# Nanobody edits at a helical surface of RecU

The target was RecU from *Inquilinus limosus*, a Holliday junction resolvase, and the sequence used may cover only one domain. The binder was a 117-residue nanobody, numbered sequentially rather than by an antibody scheme. All structures and binding effects described here were computed, not measured.

Target sequence: MFEDHFTLMGKAAHVHRITDTAEVRGLNKTGFTKEQPSDFIVTENGVMYYAEVKSSSNPTSFPLSQIERGQRSAMIKQTAAGGLYFLFIHCLTKNIWFKVPAGVVLNAPKASLPWSSLNEYQWSIACKT

Starting nanobody: QVQLVESGGGLVQAGDSLRLSCAASGRTSSIFFMGWFRQAPGKERERVASIVLNYDYIDYADSVKGRFTISRDNAKRTLYLQMNTLKPEDTAVYYCAARDITGRLYWGQGTQVTVSS

Backbone model:
Amino acid sequence: MFEDHFTLMGKAAHVHRITDTAEVRGLNKTGFTKEQPSDFIVTENGVMYYAEVKSSSNPTSFPLSQIERGQRSAMIKQTAAGGLYFLFIHCLTKNIWFKVPAGVVLNAPKASLPWSSLNEYQWSIACKT
Amino acid sequence: QVQLVESGGGLVQAGDSLRLSCAASGRTSSIFFMGWFRQAPGKERERVASIVLNYDYIDYADSVKGRFTISRDNAKRTLYLQMNTLKPEDTAVYYCAARDITGRLYWGQGTQVTVSS
């Protein structure tokens, strides 16, 4: 579904799903799986960014505990390199999507992002028929 | 809504030091990334050093690591680049950049650094 949005944009976008390292290597049940920086790499209208997809059924806010340590580290490193990283958040109770820049996530004053604080980042997901 | 003004460039000899400054003005409270970039004639602009402010995460290009130091004076809203042991290959226009929490990128006009051998 998320990927379909960019497919519907045609030539204006390209989306690449980052392959799970465990799937590629066939790692046995012990040790660490390689952490991915995000779920996707997206190029949209000539701009490339990392994209991570999250959802929450919390009625008031998105809990920042859903962001993994490796994903937070990747947001910081991507930012330090001068790059872009967006967190795409699906509010399941309201069925609303948000395209949230890493800066908003990294600089949140509390352990969660109220849905009302994300209104300017509301994003319209497109689906096939 | 953010203006960046670099200063401190000039002509120096190899082995010398320089300190660049970047004064930030306007709506600077939302800035969470600042960095120094440089562009030599005929080359693409490259990142030199950067800081992610709320995390104190600092990163350097390999070519300047150990010689350059990025720092910030929060009270004066100023970013610094201390450049030690300068080499002729450090010759470039040095640009200050800042990114706000919404992803918007701001650039200064640059300051020339020329290192003679």
């Amino acid at each position: 579904m998320f990927e379909d949005h960019f497919t519907l944009m045609g030539k204006a976008a390209h989306v690449h799903r980052i392959t799970d390292t465990a799937e590629v290597r066939g790692l046995n049940k012990t040790g660490f799986t390689k952490e991915q920086p995000s779920d996707f790499i997206v190029t949209e209208n000539g701009v490339m960014y990392y994209a991570e997809v999250k959802s929450s059924s919390n009625p008031t806010s998105f809990p920042l505990s859903q962001i993994e340590r490796g994903q937070r580290s990747a947001m910081i490193k991507q930012t330090a390199a001068g790059g872009l990283y967006f967190l795409f958040i699906h509010c399941l109770t309201k069925n609303i999507w948000f395209k949230v820049p890493a800066g908003v996530v990294l600089n949140a004053p509390k352990a969660s992002l109220p849905w009302s604080s994300l209104n300017e980042y509301q994003w319209s997901i497109a689906c096939k028929t | 809504q953010v203006q960046l003004v670099e200063s401190g460039g000039g002509l120096v000899q190899a082995g010398d030091s320089l300190r660049l400054s970047c004064a930030a003005s306007g709506r600077t409270s939302s800035i969470f990334f600042m960095g120094w970039f440089r562009q030599a004639p005929g080359k693409e602009r490259e990142r030199v050093a950067s800081i992610v402010l709320n995390y104190d995460y600092i990163d350097y290009a390999d070519s300047v690591k150990g010689r350059f130091t990025i720092s910030r004076d929060n009270a004066k809203r100023t970013l610094y680049l201390q450049m030690n042991t300068l080499k002729p290959e450090d010759t470039a226009v040095y640009y200050c950049a800042a990114r706000d929490i919404t992803g918007r990128l701001y650039w200064g006009q640059g300051t020339q650094v020329t290192v003679s051998s």

The site comprised helical surfaces around target Ile76 to Ala81 and Gly103 to Asn107, with neighbouring loops and the strand bearing Leu84. Each mutant was built on and compared with the baseline, the best design up to that point.

## CDR3 and the surface around target Leu84

The first mutant combined R99S and G103E in CDR3. Binder Arg99 had hydrogen-bonded to the backbone of target Gly82 and packed on Leu84, which binder Gly103 only grazed. The mutant was predicted to be a poorer binder than the baseline. No reliable pose emerged, possibly because serine lacked the reach of arginine or glutamate brought charge to a nonpolar surface.

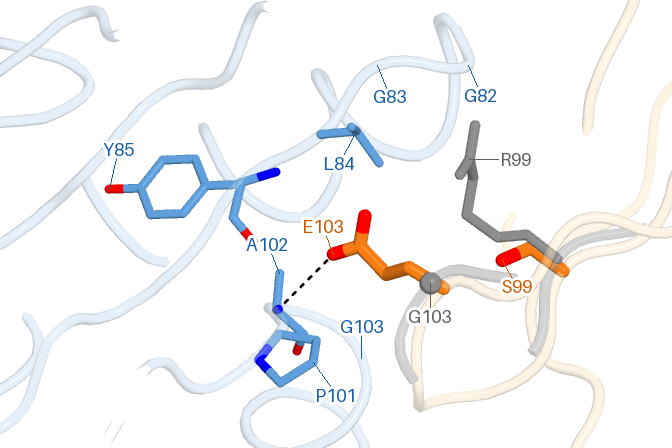
R99S and G103E near target Gly82, Gly83 and Leu84, with old side chains gray, new ones orange and target residues blue. In every panel, a dashed line is a polar contact in that particular model; only those that persist from model to model count as bonds in the text.

I101V was paired with G103N. Binder Ile101 had packed on target Gly103 and Asn107 and formed a backbone hydrogen bond with Val104, while binder Gly103 offered Leu84 no side chain. The computed result was a gain in binding, and both edits were retained. Val101 packed on target Gly103, Val104 and Asn107, Asn103 lay against Leu84, and binder Phe32 reached Leu106. A closer fit across this patch may have been responsible.

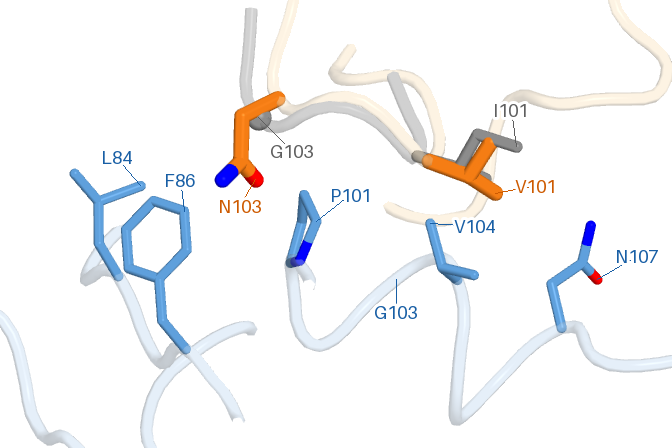
I101V and G103N beside target Leu84, Gly103, Val104 and Asn107.

R99T and N103Y replaced the binder arginine, now bonded to the backbone of target Gly83, and the asparagine resting on Leu84. With these in place, predicted binding fell. The pose was uncertain, so a lost hydrogen bond and crowding by tyrosine both remained possible causes.

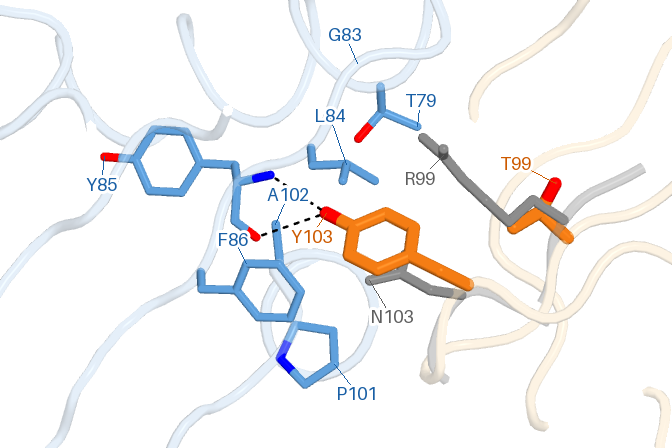
R99T and N103Y near target Gly83, Leu84 and Phe86.

F32V and R99I altered CDR1 Phe32, which packed on target Thr79, Gly103 and Leu106, and the arginine bonded to Gly83. The mutant showed a loss in predicted affinity. It could not be placed confidently, perhaps because the isoleucine side chain cannot donate a hydrogen bond.

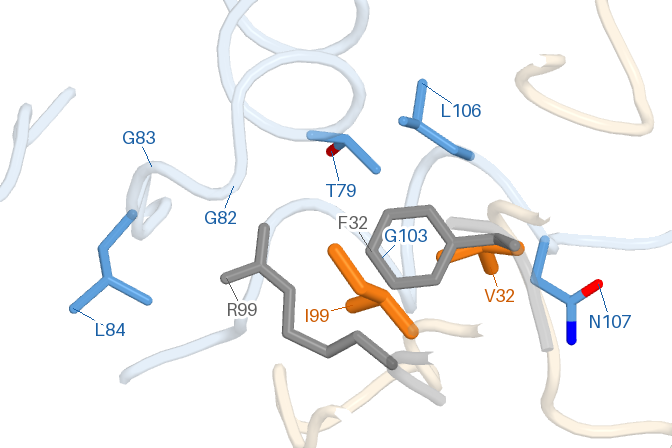
F32V and R99I near target Thr79, Gly83, Gly103 and Leu106.

## The loops around target Asn107

N54R and T102N changed CDR2 Asn54, hydrogen-bonded to target Asn107, and CDR3 Thr102, packed on Tyr121. The mutant was predicted to bind better and became the baseline. Arg54 lay along Asn107 and bonded to the Ala108 backbone, Asn102 added a hydrogen bond to its packing on Tyr121, and binder Phe32 gained contact with Asn107. Longer polar side chains plausibly suited this edge, although neither edit was isolated.

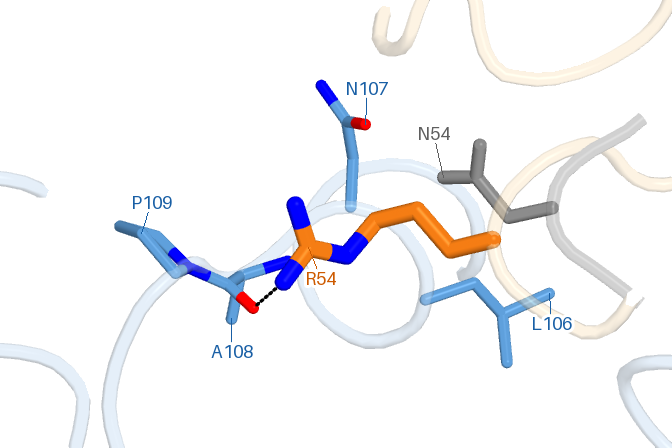
N54R beside target Asn107 and Ala108.

I31P and V101F replaced binder Ile31, which brushed target Asn107, and Val101, seated on Gly103, Val104 and Asn107. The modelled result was a loss relative to the baseline. Pro31 made no lasting contact and Phe101 missed Val104. Despite small gains elsewhere, binder Ser29 lost its backbone bond to Asn107, and Phe32 left Leu106 and Asn107. Either the proline or the bulky ring may have displaced CDR1.

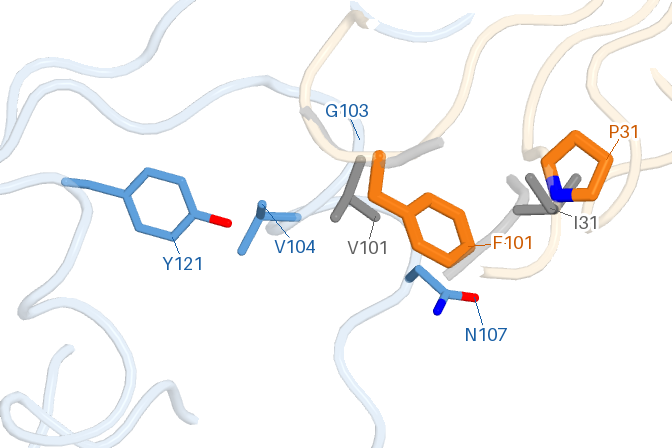
I31P and V101F near target Gly103, Val104 and Asn107.

## CDR2 and CDR1 over the Ile76 helix

Y55W and Y57L changed the CDR2 tyrosines. Binder Tyr55 had packed on target Arg72, Ile76 and Leu106 and hydrogen-bonded to Arg72, while Tyr57 covered Ile76, Lys77 and Ala80. Predicted binding fell sharply. No dependable pose was found; tryptophan may have been too large, or leucine too small to cover the helix.

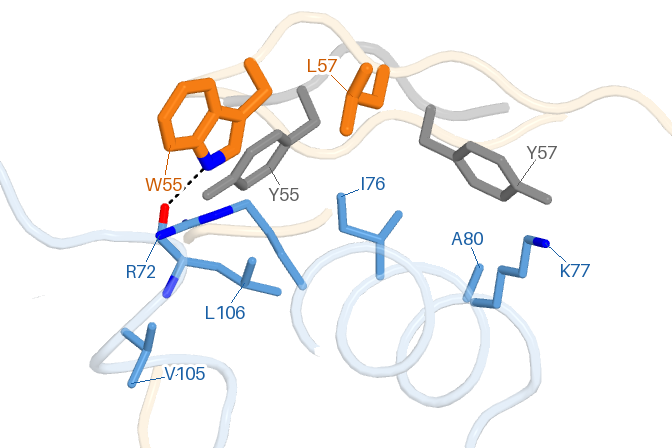
Y55W and Y57L near target Arg72, Ile76, Lys77, Ala80 and Leu106.

F33D and Y55F altered binder Phe33, packed on target Thr79 and Ala80, and the tyrosine bonded to Arg72. The mutant showed a large loss in computed affinity. It too lacked a credible pose. Aspartate may have been costly to bury against the helix, and phenylalanine had no hydroxyl for hydrogen bonding.

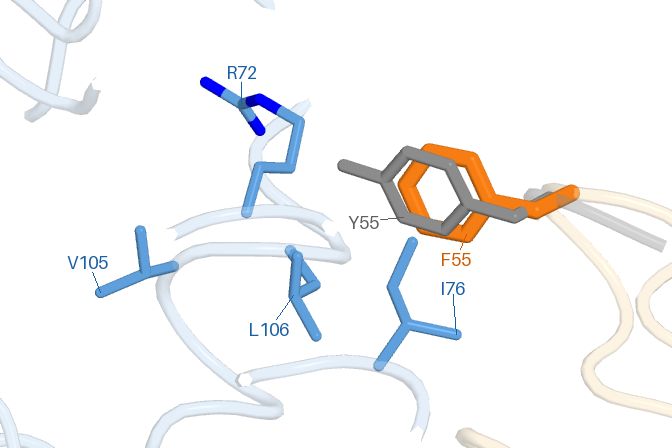
Y55F near target Arg72, Ile76 and Leu106.

F33S and Y55Q replaced the same binder rings, one on target Thr79 and Ala80, the other on Arg72, Ile76 and Leu106. The mutant was predicted to be a far better binder, and both edits were carried forward. Ser33 had no stable contact. Gln55 left Arg72, kept Ile76 and Leu106, and bonded to the Leu106 backbone. Binder Arg99 traded a backbone bond at Gly82 for one at Thr79, and Val52 lost Thr79. Small, neutral Ser33 may have made room for the arginine, while Gln55 combined packing with polar anchoring; their shares were unresolved.

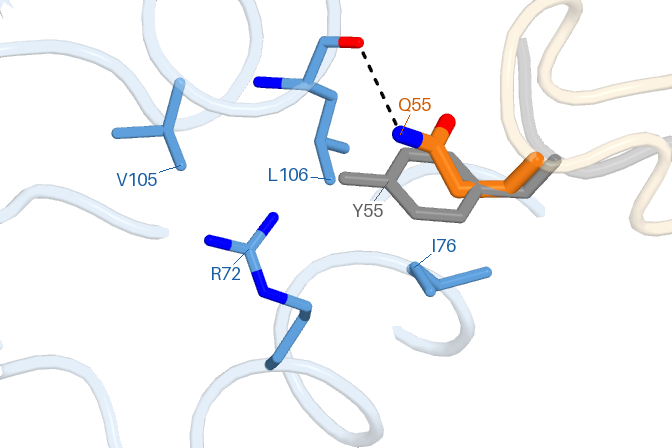
Y55Q near target Arg72, Ile76 and Leu106.

## Contacts around target Thr79 and Leu106

F32V was next combined with R99Q. Binder Phe32 had spanned target Thr79, Gly103, Leu106 and Asn107, and Arg99 had bonded to the Thr79 and Gly83 backbones. The computed result was approximate parity, and the baseline stood. Val32 lost only Thr79, which Gln99 scarcely touched and binder Val52 regained. The contacts did not explain why losing the arginine's bonds cost so little.

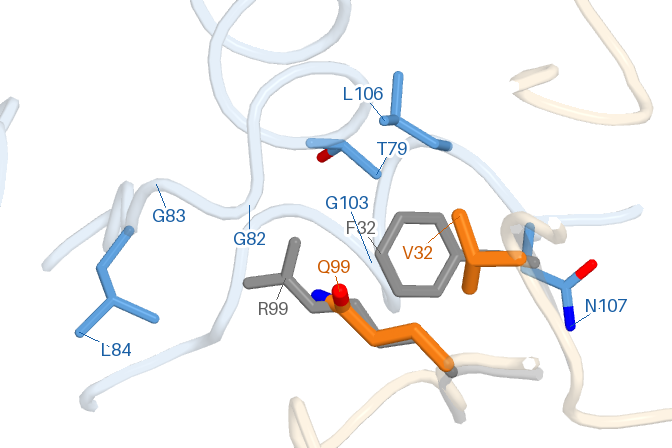
F32V and R99Q near target Thr79, Gly83, Gly103, Leu106 and Asn107.

Q55Y and R99W removed the binder side chains bonded to the target backbone, Gln55 at Leu106 and Arg99 at Thr79 and Gly83. Predicted binding dropped steeply. Tyr55 recovered its earlier contacts, including Arg72, but Trp99 found no steady partner. Losing both anchors, or accommodating the added bulk, may have been the cause.

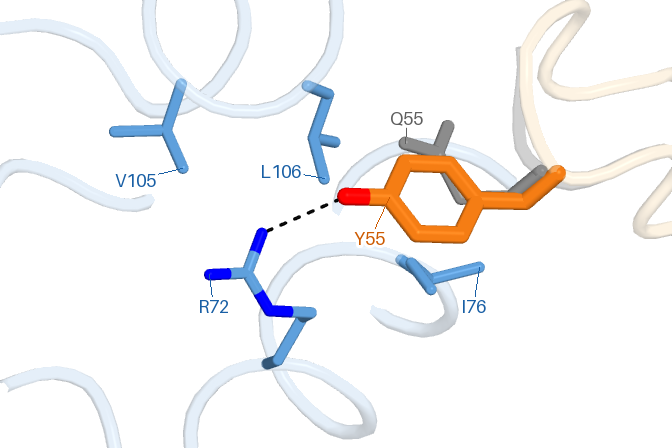
Q55Y near target Arg72, Ile76 and Leu106.

F32V and I58T changed the binder ring spanning target Thr79, Gly103, Leu106 and Asn107, and a CDR2 isoleucine without regular target contact. Predicted affinity was essentially unchanged, and neither edit was kept. Val32 retained Gly103 and Leu106, and Thr58 stayed off the target. The backbone bond to Asn107 passed from binder Ser29 to Ile31, Val52 reached Thr79, and Arg54 bonded to Ala108, shifts that may have offset the smaller side chain.

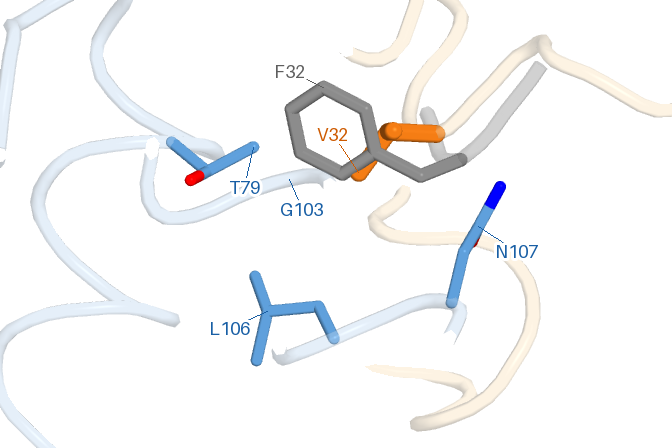
F32V near target Thr79, Gly103, Leu106 and Asn107.

I31T and R99Y replaced binder Ile31, in slight contact with target Asn107, and the arginine bonded to Thr79 and Gly83. The mutant was predicted to bind far more poorly. Thr31 remained marginal, and Tyr99 merely grazed Leu84. Given the tolerance of glutamine, the result suggested that a rigid ring fitted position 99 badly.

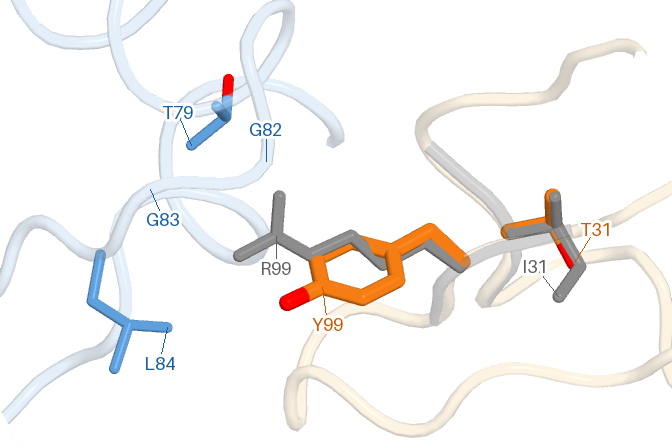
I31T and R99Y, with target Thr79, Gly83 and Leu84.

Q55E and V101I altered binder Gln55, on target Ile76 and Leu106, and Val101, on Gly103, Val104 and Asn107. The modelled result was a large loss of binding. Glu55 kept its packing and formed a salt bridge with Arg72 but lost the Leu106 backbone bond, probably because a carboxylate cannot donate to a carbonyl. Ile101 matched the valine's contacts. Binder Ser29 and Phe32 both left Asn107, and new contacts from Val52 and Arg54 apparently did not compensate.

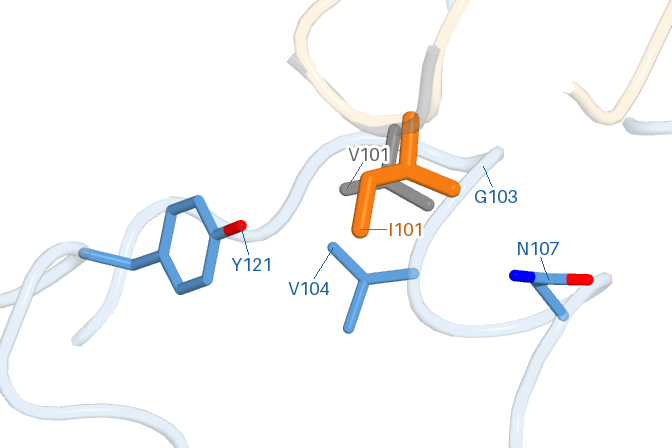
V101I beside target Gly103, Val104 and Asn107.

## The Leu84 and Ala80 flanks

V101E and N103M changed the binder valine on target Gly103, Val104 and Asn107, and the asparagine on Leu84. Predicted binding fell markedly. No trustworthy pose resulted. Charge against Val104 was a plausible liability, although the methionine could also have contributed.

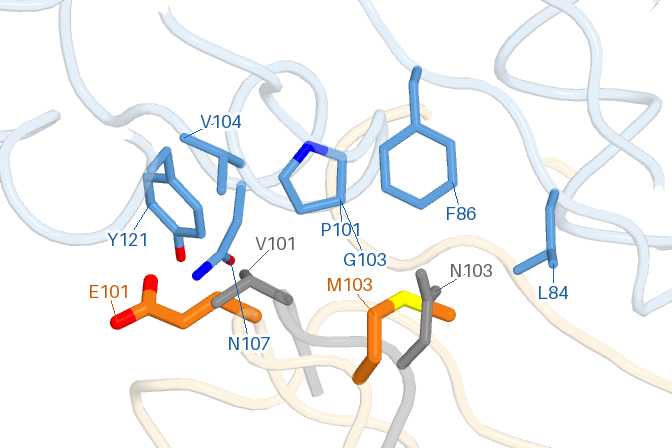
V101E and N103M, overlaid on the earlier design's pose, near target Leu84, Gly103, Val104 and Asn107.

I58T and D59L replaced binder Ile58, which had no steady contact, and Asp59, which only skimmed target Ala80. The mutant showed a gain in predicted affinity, and both edits were adopted. Thr58 remained off the target, whereas Leu59 packed on Ala80 and Ala81, and binder Ser50 also settled against Ala80. Covering these methyl groups with a nonpolar side chain was a likely explanation, although D59L was never examined alone.

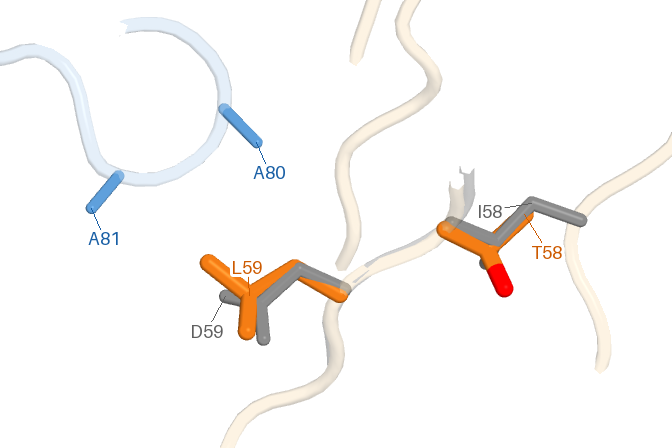
I58T and D59L near target Ala80 and Ala81.

## The assembled interface

The best design overall carried F33S, N54R, Y55Q, I58T, D59L, I101V, T102N and G103N. It had a confidently modelled interface and was predicted to bind far better than the starting nanobody.

Final nanobody: QVQLVESGGGLVQAGDSLRLSCAASGRTSSIFSMGWFRQAPGKERERVASIVLRQDYTLYADSVKGRFTISRDNAKRTLYLQMNTLKPEDTAVYYCAARDVNNRLYWGQGTQVTVSS

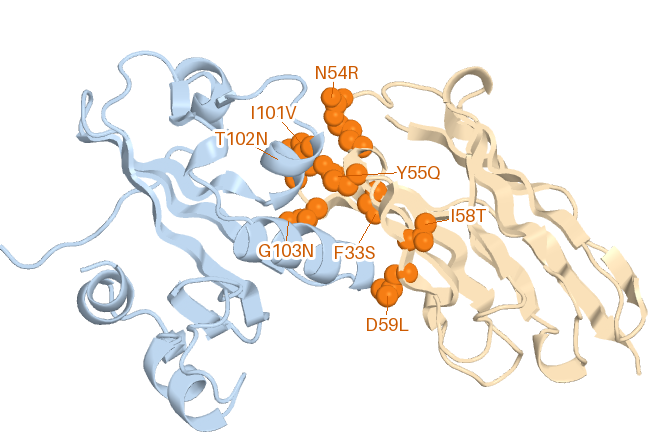
The final complex, with the target pale blue, the binder pale orange and side chains that differ from the start as orange spheres.

The predictions favored nonpolar cover for target Ile76, Ala80 and Ala81, supplied by binder Val52, Tyr57 and Leu59, and a compact Val101 against target Gly103 and Val104. Binder position 32 accepted phenylalanine or valine over Leu106, and small, neutral serine suited position 33.

They also favored hydrogen-bond donors facing the target backbone: binder Gln55 at Leu106, Arg99 at Thr79 and Gly83, and the unedited Arg47 and Ser50 at Ala80. Glutamine was tolerated at 99. At the edges, the preferred design placed binder Arg54 on target Asn107, Asn102 on Tyr121 and Asn103 on Leu84.

Because edits came in pairs, the features to avoid were inferred rather than isolated: acidic side chains at binder positions 33, 55, 101 and 103, aromatic rings at 55, 99, 101 and 103, short or β-branched residues at 99, and proline at 31.